The target is the C-terminal domain of a bacterial protein annotated as containing a squalene cyclase domain, and the binder is a 74-residue minibinder.

Target sequence: MINVLEGLLEYERATGGTPQSREARKSGEEYLLKRKLFRRLSTGEPADERFLSFLHPNRWRYDVLRALDYFRSSAMLTGANPDPRLGEAVNHIRSRRLEDGTWSLDWRLPGRVWFEVDDGPGKPSRWVTLRAFRVLRWWET

Starting binder: QERVVLEAVRGVKGPVKSYEVYRVGPAYIVVLFAEEDGRIRPRLALKNLKNLTKAEEDRFIDTADALMRKYGLQ

The predicted pose of the binder on its target:
Amino acid sequence: MINVLEGLLEYERATGGTPQSREARKSGEEYLLKRKLFRRLSTGEPADERFLSFLHPNRWRYDVLRALDYFRSSAMLTGANPDPRLGEAVNHIRSRRLEDGTWSLDWRLPGRVWFEVDDGPGKPSRWVTLRAFRVLRWWET
Amino acid sequence: QERVVLEAVRGVKGPVKSYEVYRVGPAYIVVLFAEEDGRIRPRLALKNLKNLTKAEEDRFIDTADALMRKYGLQ
């Protein structure tokens, strides 16, 4: 889901999109917002605790920081205000800030990466940290 | 600060050919130009990120974003 939304956003940014592509993107956003990015509709409980973990690069994996960064980028394109249903995910991001002001990488997908991105799982991550800073600035401004 | 640069250099595996230091309040961005597989590649190191004011955080993000664009980083 999230990779499709990211692709549709980039298409819309580059071309203006089509009525169909914009409606598809809006529908996918509502799917995530109904679930507050990480909750099951039926129970209200977290659907998968890995959605609350921080991963970089995400490749095909979903987490709430990736989703929040998507909603930030979407709002920058459309001028929309932040949706309050994102608030719990944002509070989760705030709660994970380390004493040194960074956010850690929780895990890394196996396989080669094209760039050295971080010091490894359990350690501060510059990419996770920058993504978190951008989301929080957006939310709090 | 020399300590910040030394710590950043130790986090890079290849020889560091040059570096740039950008200070934002108490925080630093170090751009390291290290040789890897016969090519020199830029890498960012972020240091001393606690106790930033909101204005310093804003400048830090803007500075990091500008450097990533300048050097073709994601």

The site centers on a helical stretch of the target, where Trp127, Leu130 and Phe133 sit among Arg126, Arg134 and Arg137. Neighboring loops contribute Arg97, Asp100, Trp114, Phe115 and Glu116. The binder meets this surface mainly with its third strand, the following loop and its second helix. All structures and binding effects here are model predictions, so experiments could show something different.

## Design 1: Q74N

The binder's last residue, Gln74, only grazes the target's Trp127. With Q74N, predicted binding is unchanged. The shorter asparagine makes no steady contact, suggesting that this end contributes little. The starting design remains the current lead.

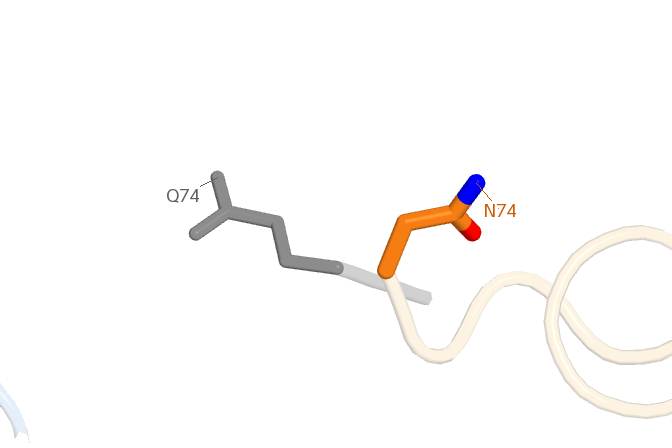
Q74N has no target residue near enough to draw; close-ups show old side chains in gray, new ones in orange and target residues in blue. In every panel, a dashed line is a polar contact in that particular model; the discussion ignores those that don't recur across predictions.

## Design 2: I61M

I61M replaces an isoleucine in the binder's second helix that packs against the target's Phe133 and Arg137. Predicted affinity falls, and the binder has no reliable placement. Flexible methionine may fit this spot less well than branched isoleucine.

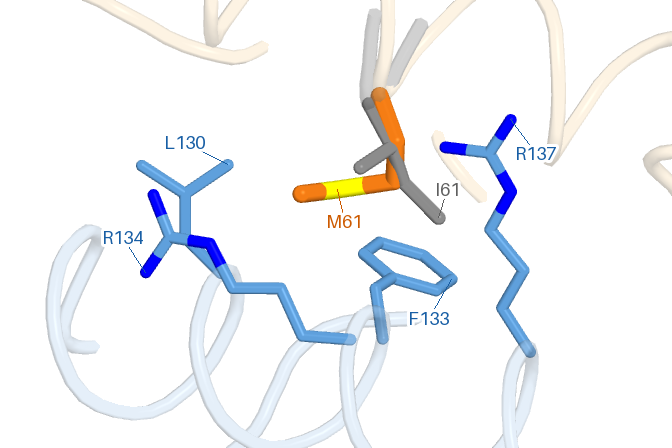
I61M with target residues Leu130, Phe133, Arg134 and Arg137.

## Design 3: I61D and D65F

I61D changes the same isoleucine, while D65F replaces an aspartate salt-bridged to the target's Arg134. The pair is predicted to be deleterious, and the binding geometry is again uncertain. Putting a charge on a packing surface and removing a charge pair could each hurt, but their effects cannot be separated.

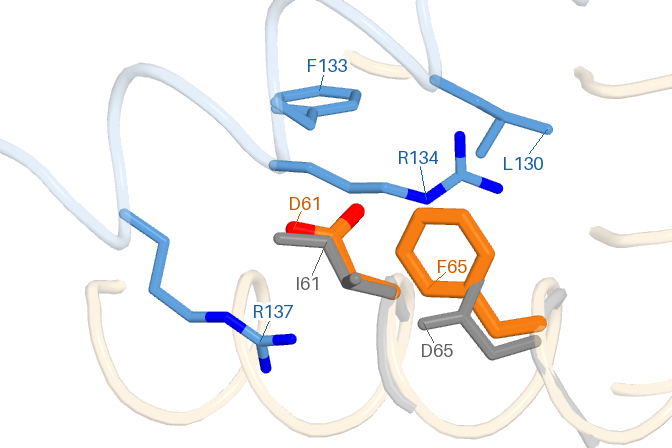
I61D and D65F laid onto the earlier pose, with target Leu130, Phe133, Arg134 and Arg137.

## Design 4: L46I

Leu46, on the binder's third strand, rests against the target's Arg126 and Leu130. With L46I, predicted affinity rises sharply.

The binder shifts. Ile46 packs on Arg126 and Trp127, and its backbone hydrogen-bonds to Glu116 and Arg126. The binder's Lys47 takes over from Arg43 in pairing with Glu116, while Arg43 bonds to the backbone of the target's Trp114. Isoleucine suits strands and may favor this new seating. This becomes the current lead.

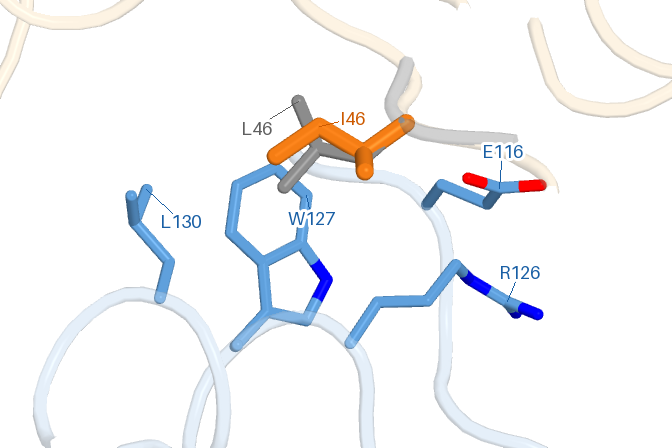
L46I, with the old binder laid onto the new pose, beside target Glu116, Arg126, Trp127 and Leu130.

## Design 5: K13R and I61V

K13R alters a loop lysine near the target's like-charged Arg112, and I61V trims the isoleucine now touching Phe133, Arg134 and Arg137. Computed binding goes down. Arg13 finds no steady partner, and Val61 keeps the same neighbors. Valine may fill the space less fully, though either mutation could be responsible.

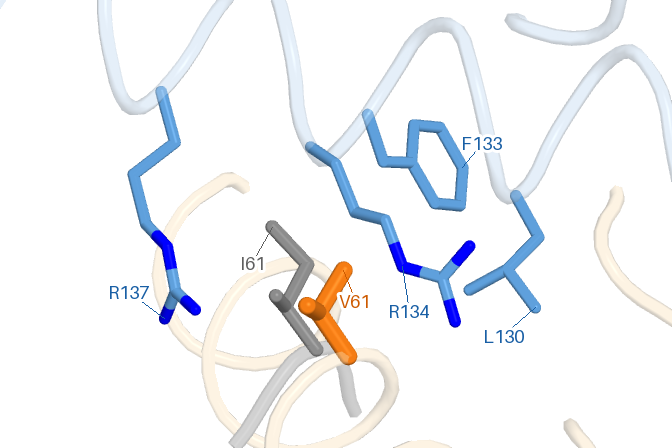
I61V with target Leu130, Phe133, Arg134 and Arg137.

## Design 6: K54R

In the current lead, Lys54 of the second helix has no lasting target contact. K54R greatly reduces predicted binding. Arg54 forms a salt bridge with the target's Glu140, but the binder's Arg43 loses its bond to Trp114 and Lys47 its pairing with Glu116. The new bridge may come at the expense of the fit elsewhere.

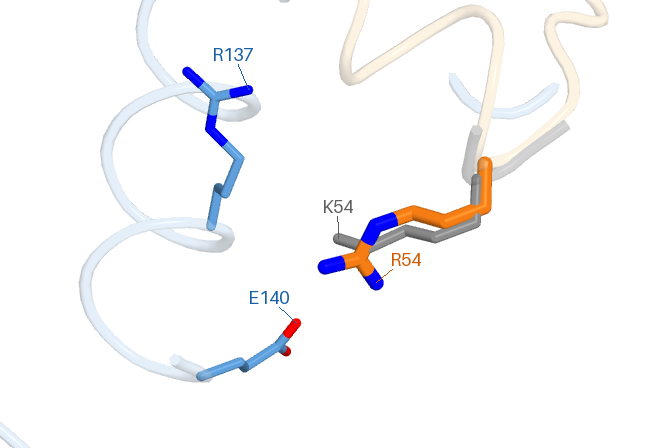
K54R with target Arg137 and Glu140.

## Design 7: D58G

Asp58, in the second helix, hydrogen-bonds through its backbone to the target's Arg137. D58G is predicted to be beneficial. Glycine keeps that bond, which needs no side chain, but the contacts do not explain the gain. The current lead now carries L46I and D58G.

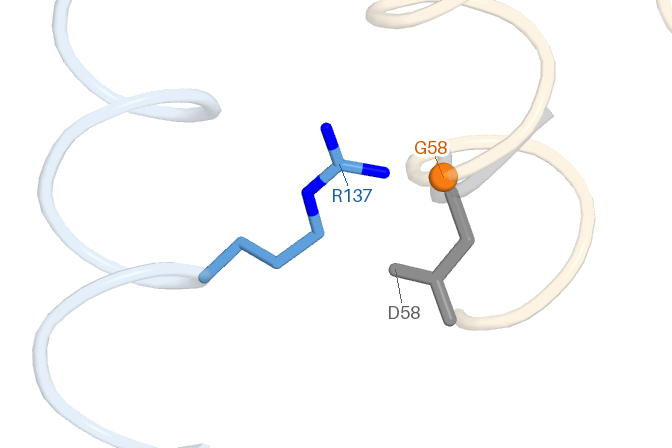
D58G with target Arg137.

## Design 8: I46L

I46L restores leucine where the binder's Ile46 packs on Arg126 and Trp127 and makes a backbone bond to Arg126. Predicted affinity falls steeply, and no dependable pose emerges. In this sequence context, isoleucine appears to hold the strand in place.

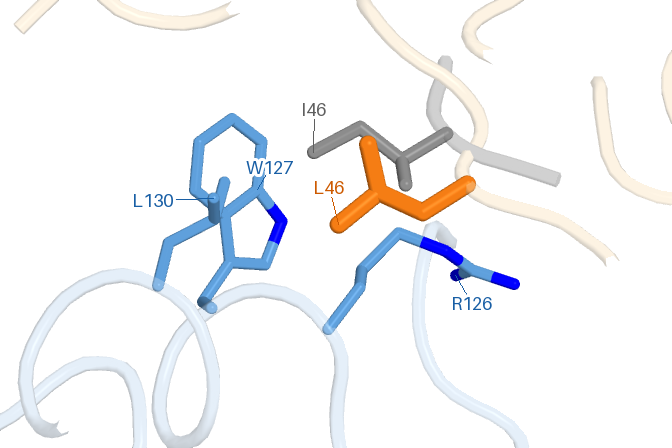
I46L with target Arg126, Trp127 and Leu130.

## Design 9: E57M

Glu57, in the binder's second helix, forms a salt bridge with the target's Arg97 and lies against Phe133. With E57M, computed binding goes down substantially. Methionine still packs on the ring but cannot pair with the arginine, pointing to the lost charge as the cause.

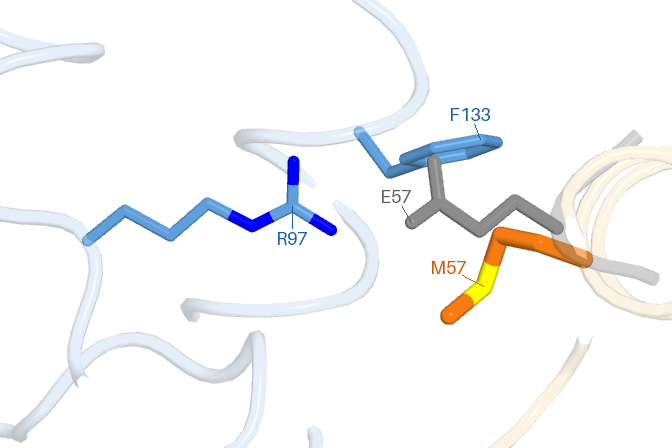
E57M with target Arg97 and Phe133.

## Design 10: E57Q

E57Q swaps the same glutamate, the partner of Arg97 and Phe133, for an amide of similar shape. It is predicted to be strongly deleterious. Gln57 retains the packing but not the salt bridge, and the binder's Arg43 and Phe60 also lose contacts. Shape alone seems insufficient here.

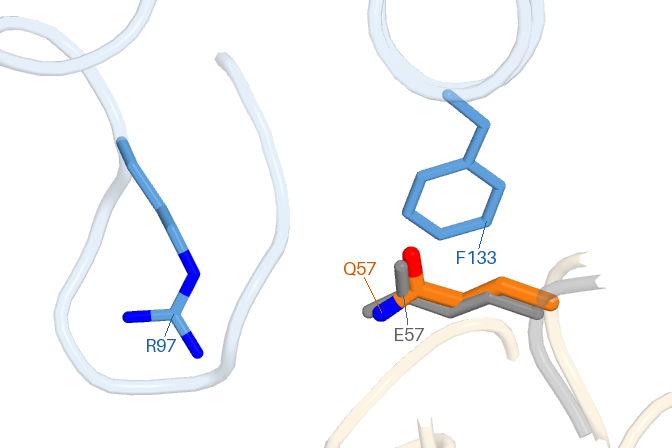
E57Q with target Arg97 and Phe133.

## Design 11: R43L

Arg43, on the binder's third strand, packs against the target's Trp114 and hydrogen-bonds to its backbone. Predicted binding is much reduced by R43L. Leucine cannot donate that side-chain bond and makes no steady contact, so this lead may rely on Arg43 to hold the target's loop.

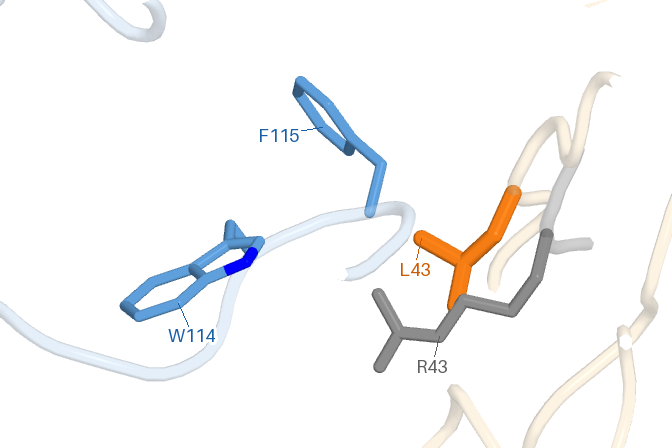
R43L with target Trp114 and Phe115.

## Design 12: I46L and M68E

I46L again replaces the isoleucine against Arg126 and Trp127. M68E changes a second-helix methionine that only brushes the target's Trp127, Leu130 and Arg134. Together they improve predicted binding.

Glu68 forms a salt bridge with Arg134, while Leu46 keeps the backbone bond and packs on Arg126, Trp127 and Leu130. The binder's Arg43 leaves Trp114, which Lys13 now touches. Since I46L alone lowered predicted affinity in this same lead, M68E makes the difference, probably by anchoring the helix. Both mutations join D58G in the current lead.

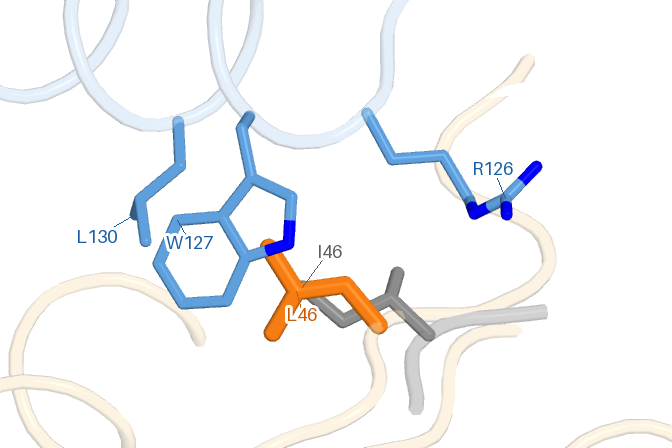
I46L with target Arg126, Trp127 and Leu130.

## Design 13: R43G

The binder's Arg43 now leans on the target's Phe115. R43G is predicted to be neutral. Glycine scarcely reaches the ring, but the binder's Leu32 picks up that contact. Unlike in Design 11, Arg43 has no bond to Trp114 to lose, which may explain the tolerance. The current lead keeps its arginine.

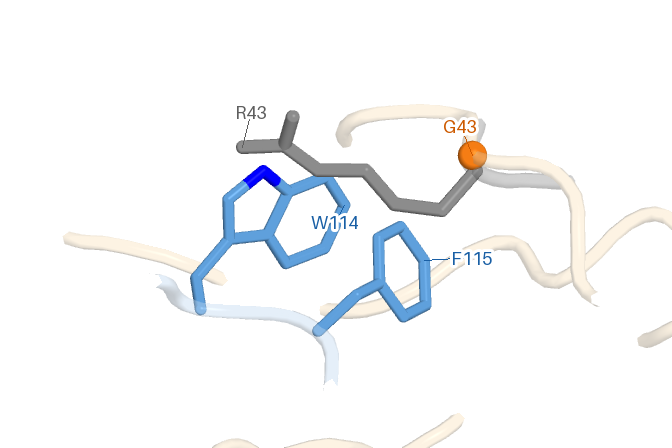
R43G with target Trp114 and Phe115.

## Design 14: E36D

Glu36, on the binder's second strand, hydrogen-bonds to the target's Trp114 and packs against it. After E36D, computed binding holds level. The shorter aspartate loses steady contact, so this interaction appears dispensable. The mutation is not carried forward.

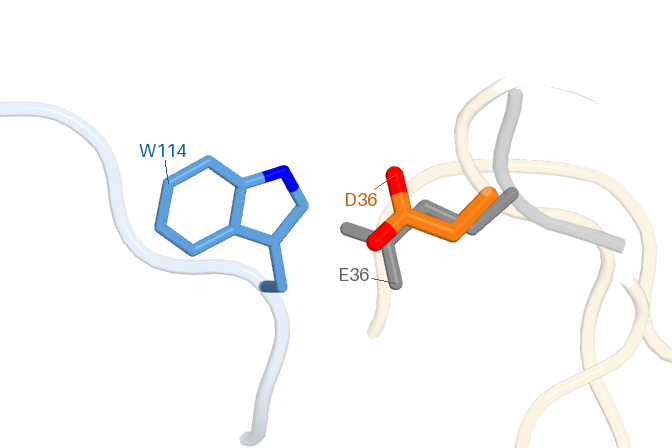
E36D with target Trp114.

## Design 15: E57D

E57D shortens the glutamate that pairs with the target's Arg97 and packs on Phe133. Predicted affinity falls a long way. Asp57 keeps the charge but hardly reaches either partner, and the binder's Leu44 and Asn51 lose packing too. Length evidently matters alongside charge.

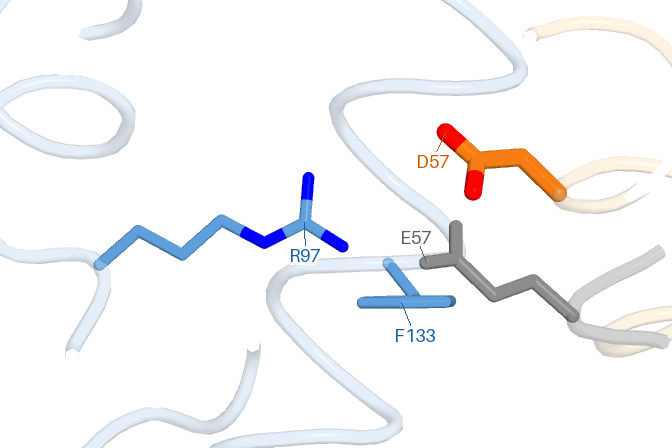
E57D with target Arg97 and Phe133.

## Design 16: L46W and N51R

L46W enlarges the leucine against the target's Arg126, Trp127 and Leu130. N51R replaces a loop asparagine that packs on Asp100 and shares a backbone-to-backbone bond with it. Computed binding goes down sharply.

Both new residues keep their neighbors, though position 46 now bonds to the backbone of Arg126. The binder's Lys13 loses Trp114, and Leu44 loses Trp127. Tryptophan's bulk may displace the strand, but neither mutation is tested alone.

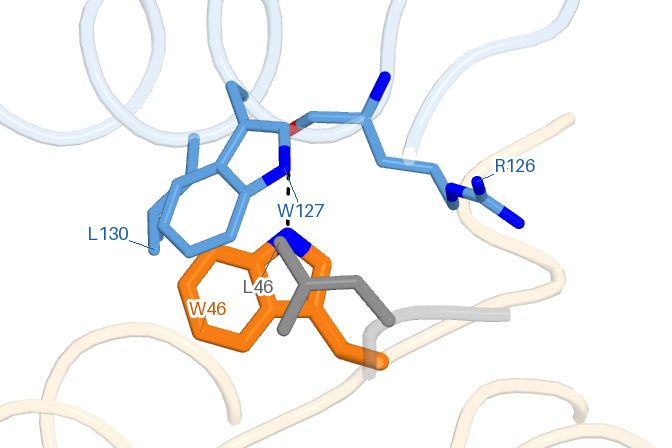
L46W with target Arg126, Trp127 and Leu130.

## The final binder

Design 12 is the best overall, with a confidently modelled interface and much higher predicted affinity than the start. It differs only by D58G and M68E, since position 46 has returned to leucine.

Final sequence: QERVVLEAVRGVKGPVKSYEVYRVGPAYIVVLFAEEDGRIRPRLALKNLKNLTKAEEGRFIDTADALERKYGLQ

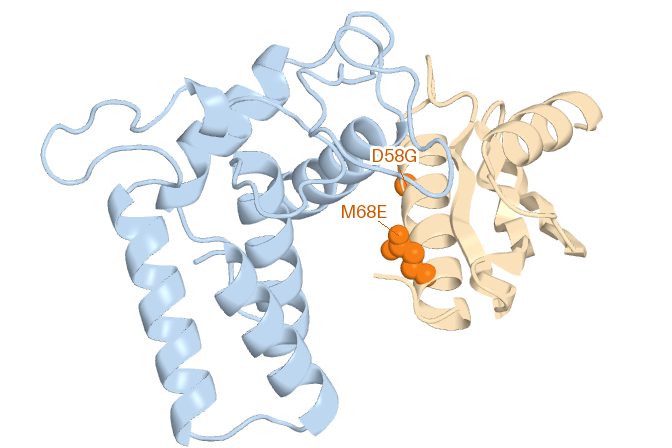
The final complex, with the target pale blue, the binder pale orange and side chains that differ from the start as orange spheres.

## What this target wants

The predictions favor a helix that offers acids to the target's arginines. The clearest case is the binder's Glu57 opposite Arg97, where both charge and reach appear necessary. Glu68 joins Asp65 at the target's Arg134, and Asp62 pairs with Arg137. Glycine is preferred to aspartate at 58, where the backbone makes the bond.

The predictions also favor well-fitted aliphatic packing. The binder's Ile61 sits against Phe133, and every design replacing it fares worse, though only methionine is tested alone. Position 46, against Arg126 and Trp127, is best served by isoleucine while Met68 is present, but leucine works alongside Glu68. Binder positions 36 and 74 tolerate shorter side chains, while the need for Arg43 seems to depend on the pose.

The changes to avoid are neutralizing or shortening Glu57, methionine at 61, leucine at 43 while the arginine bonds to Trp114, and the pairing of Trp46 with Arg51. Arginine at 54 is also disfavored: an added salt bridge can accompany weaker predicted binding when contacts elsewhere give way.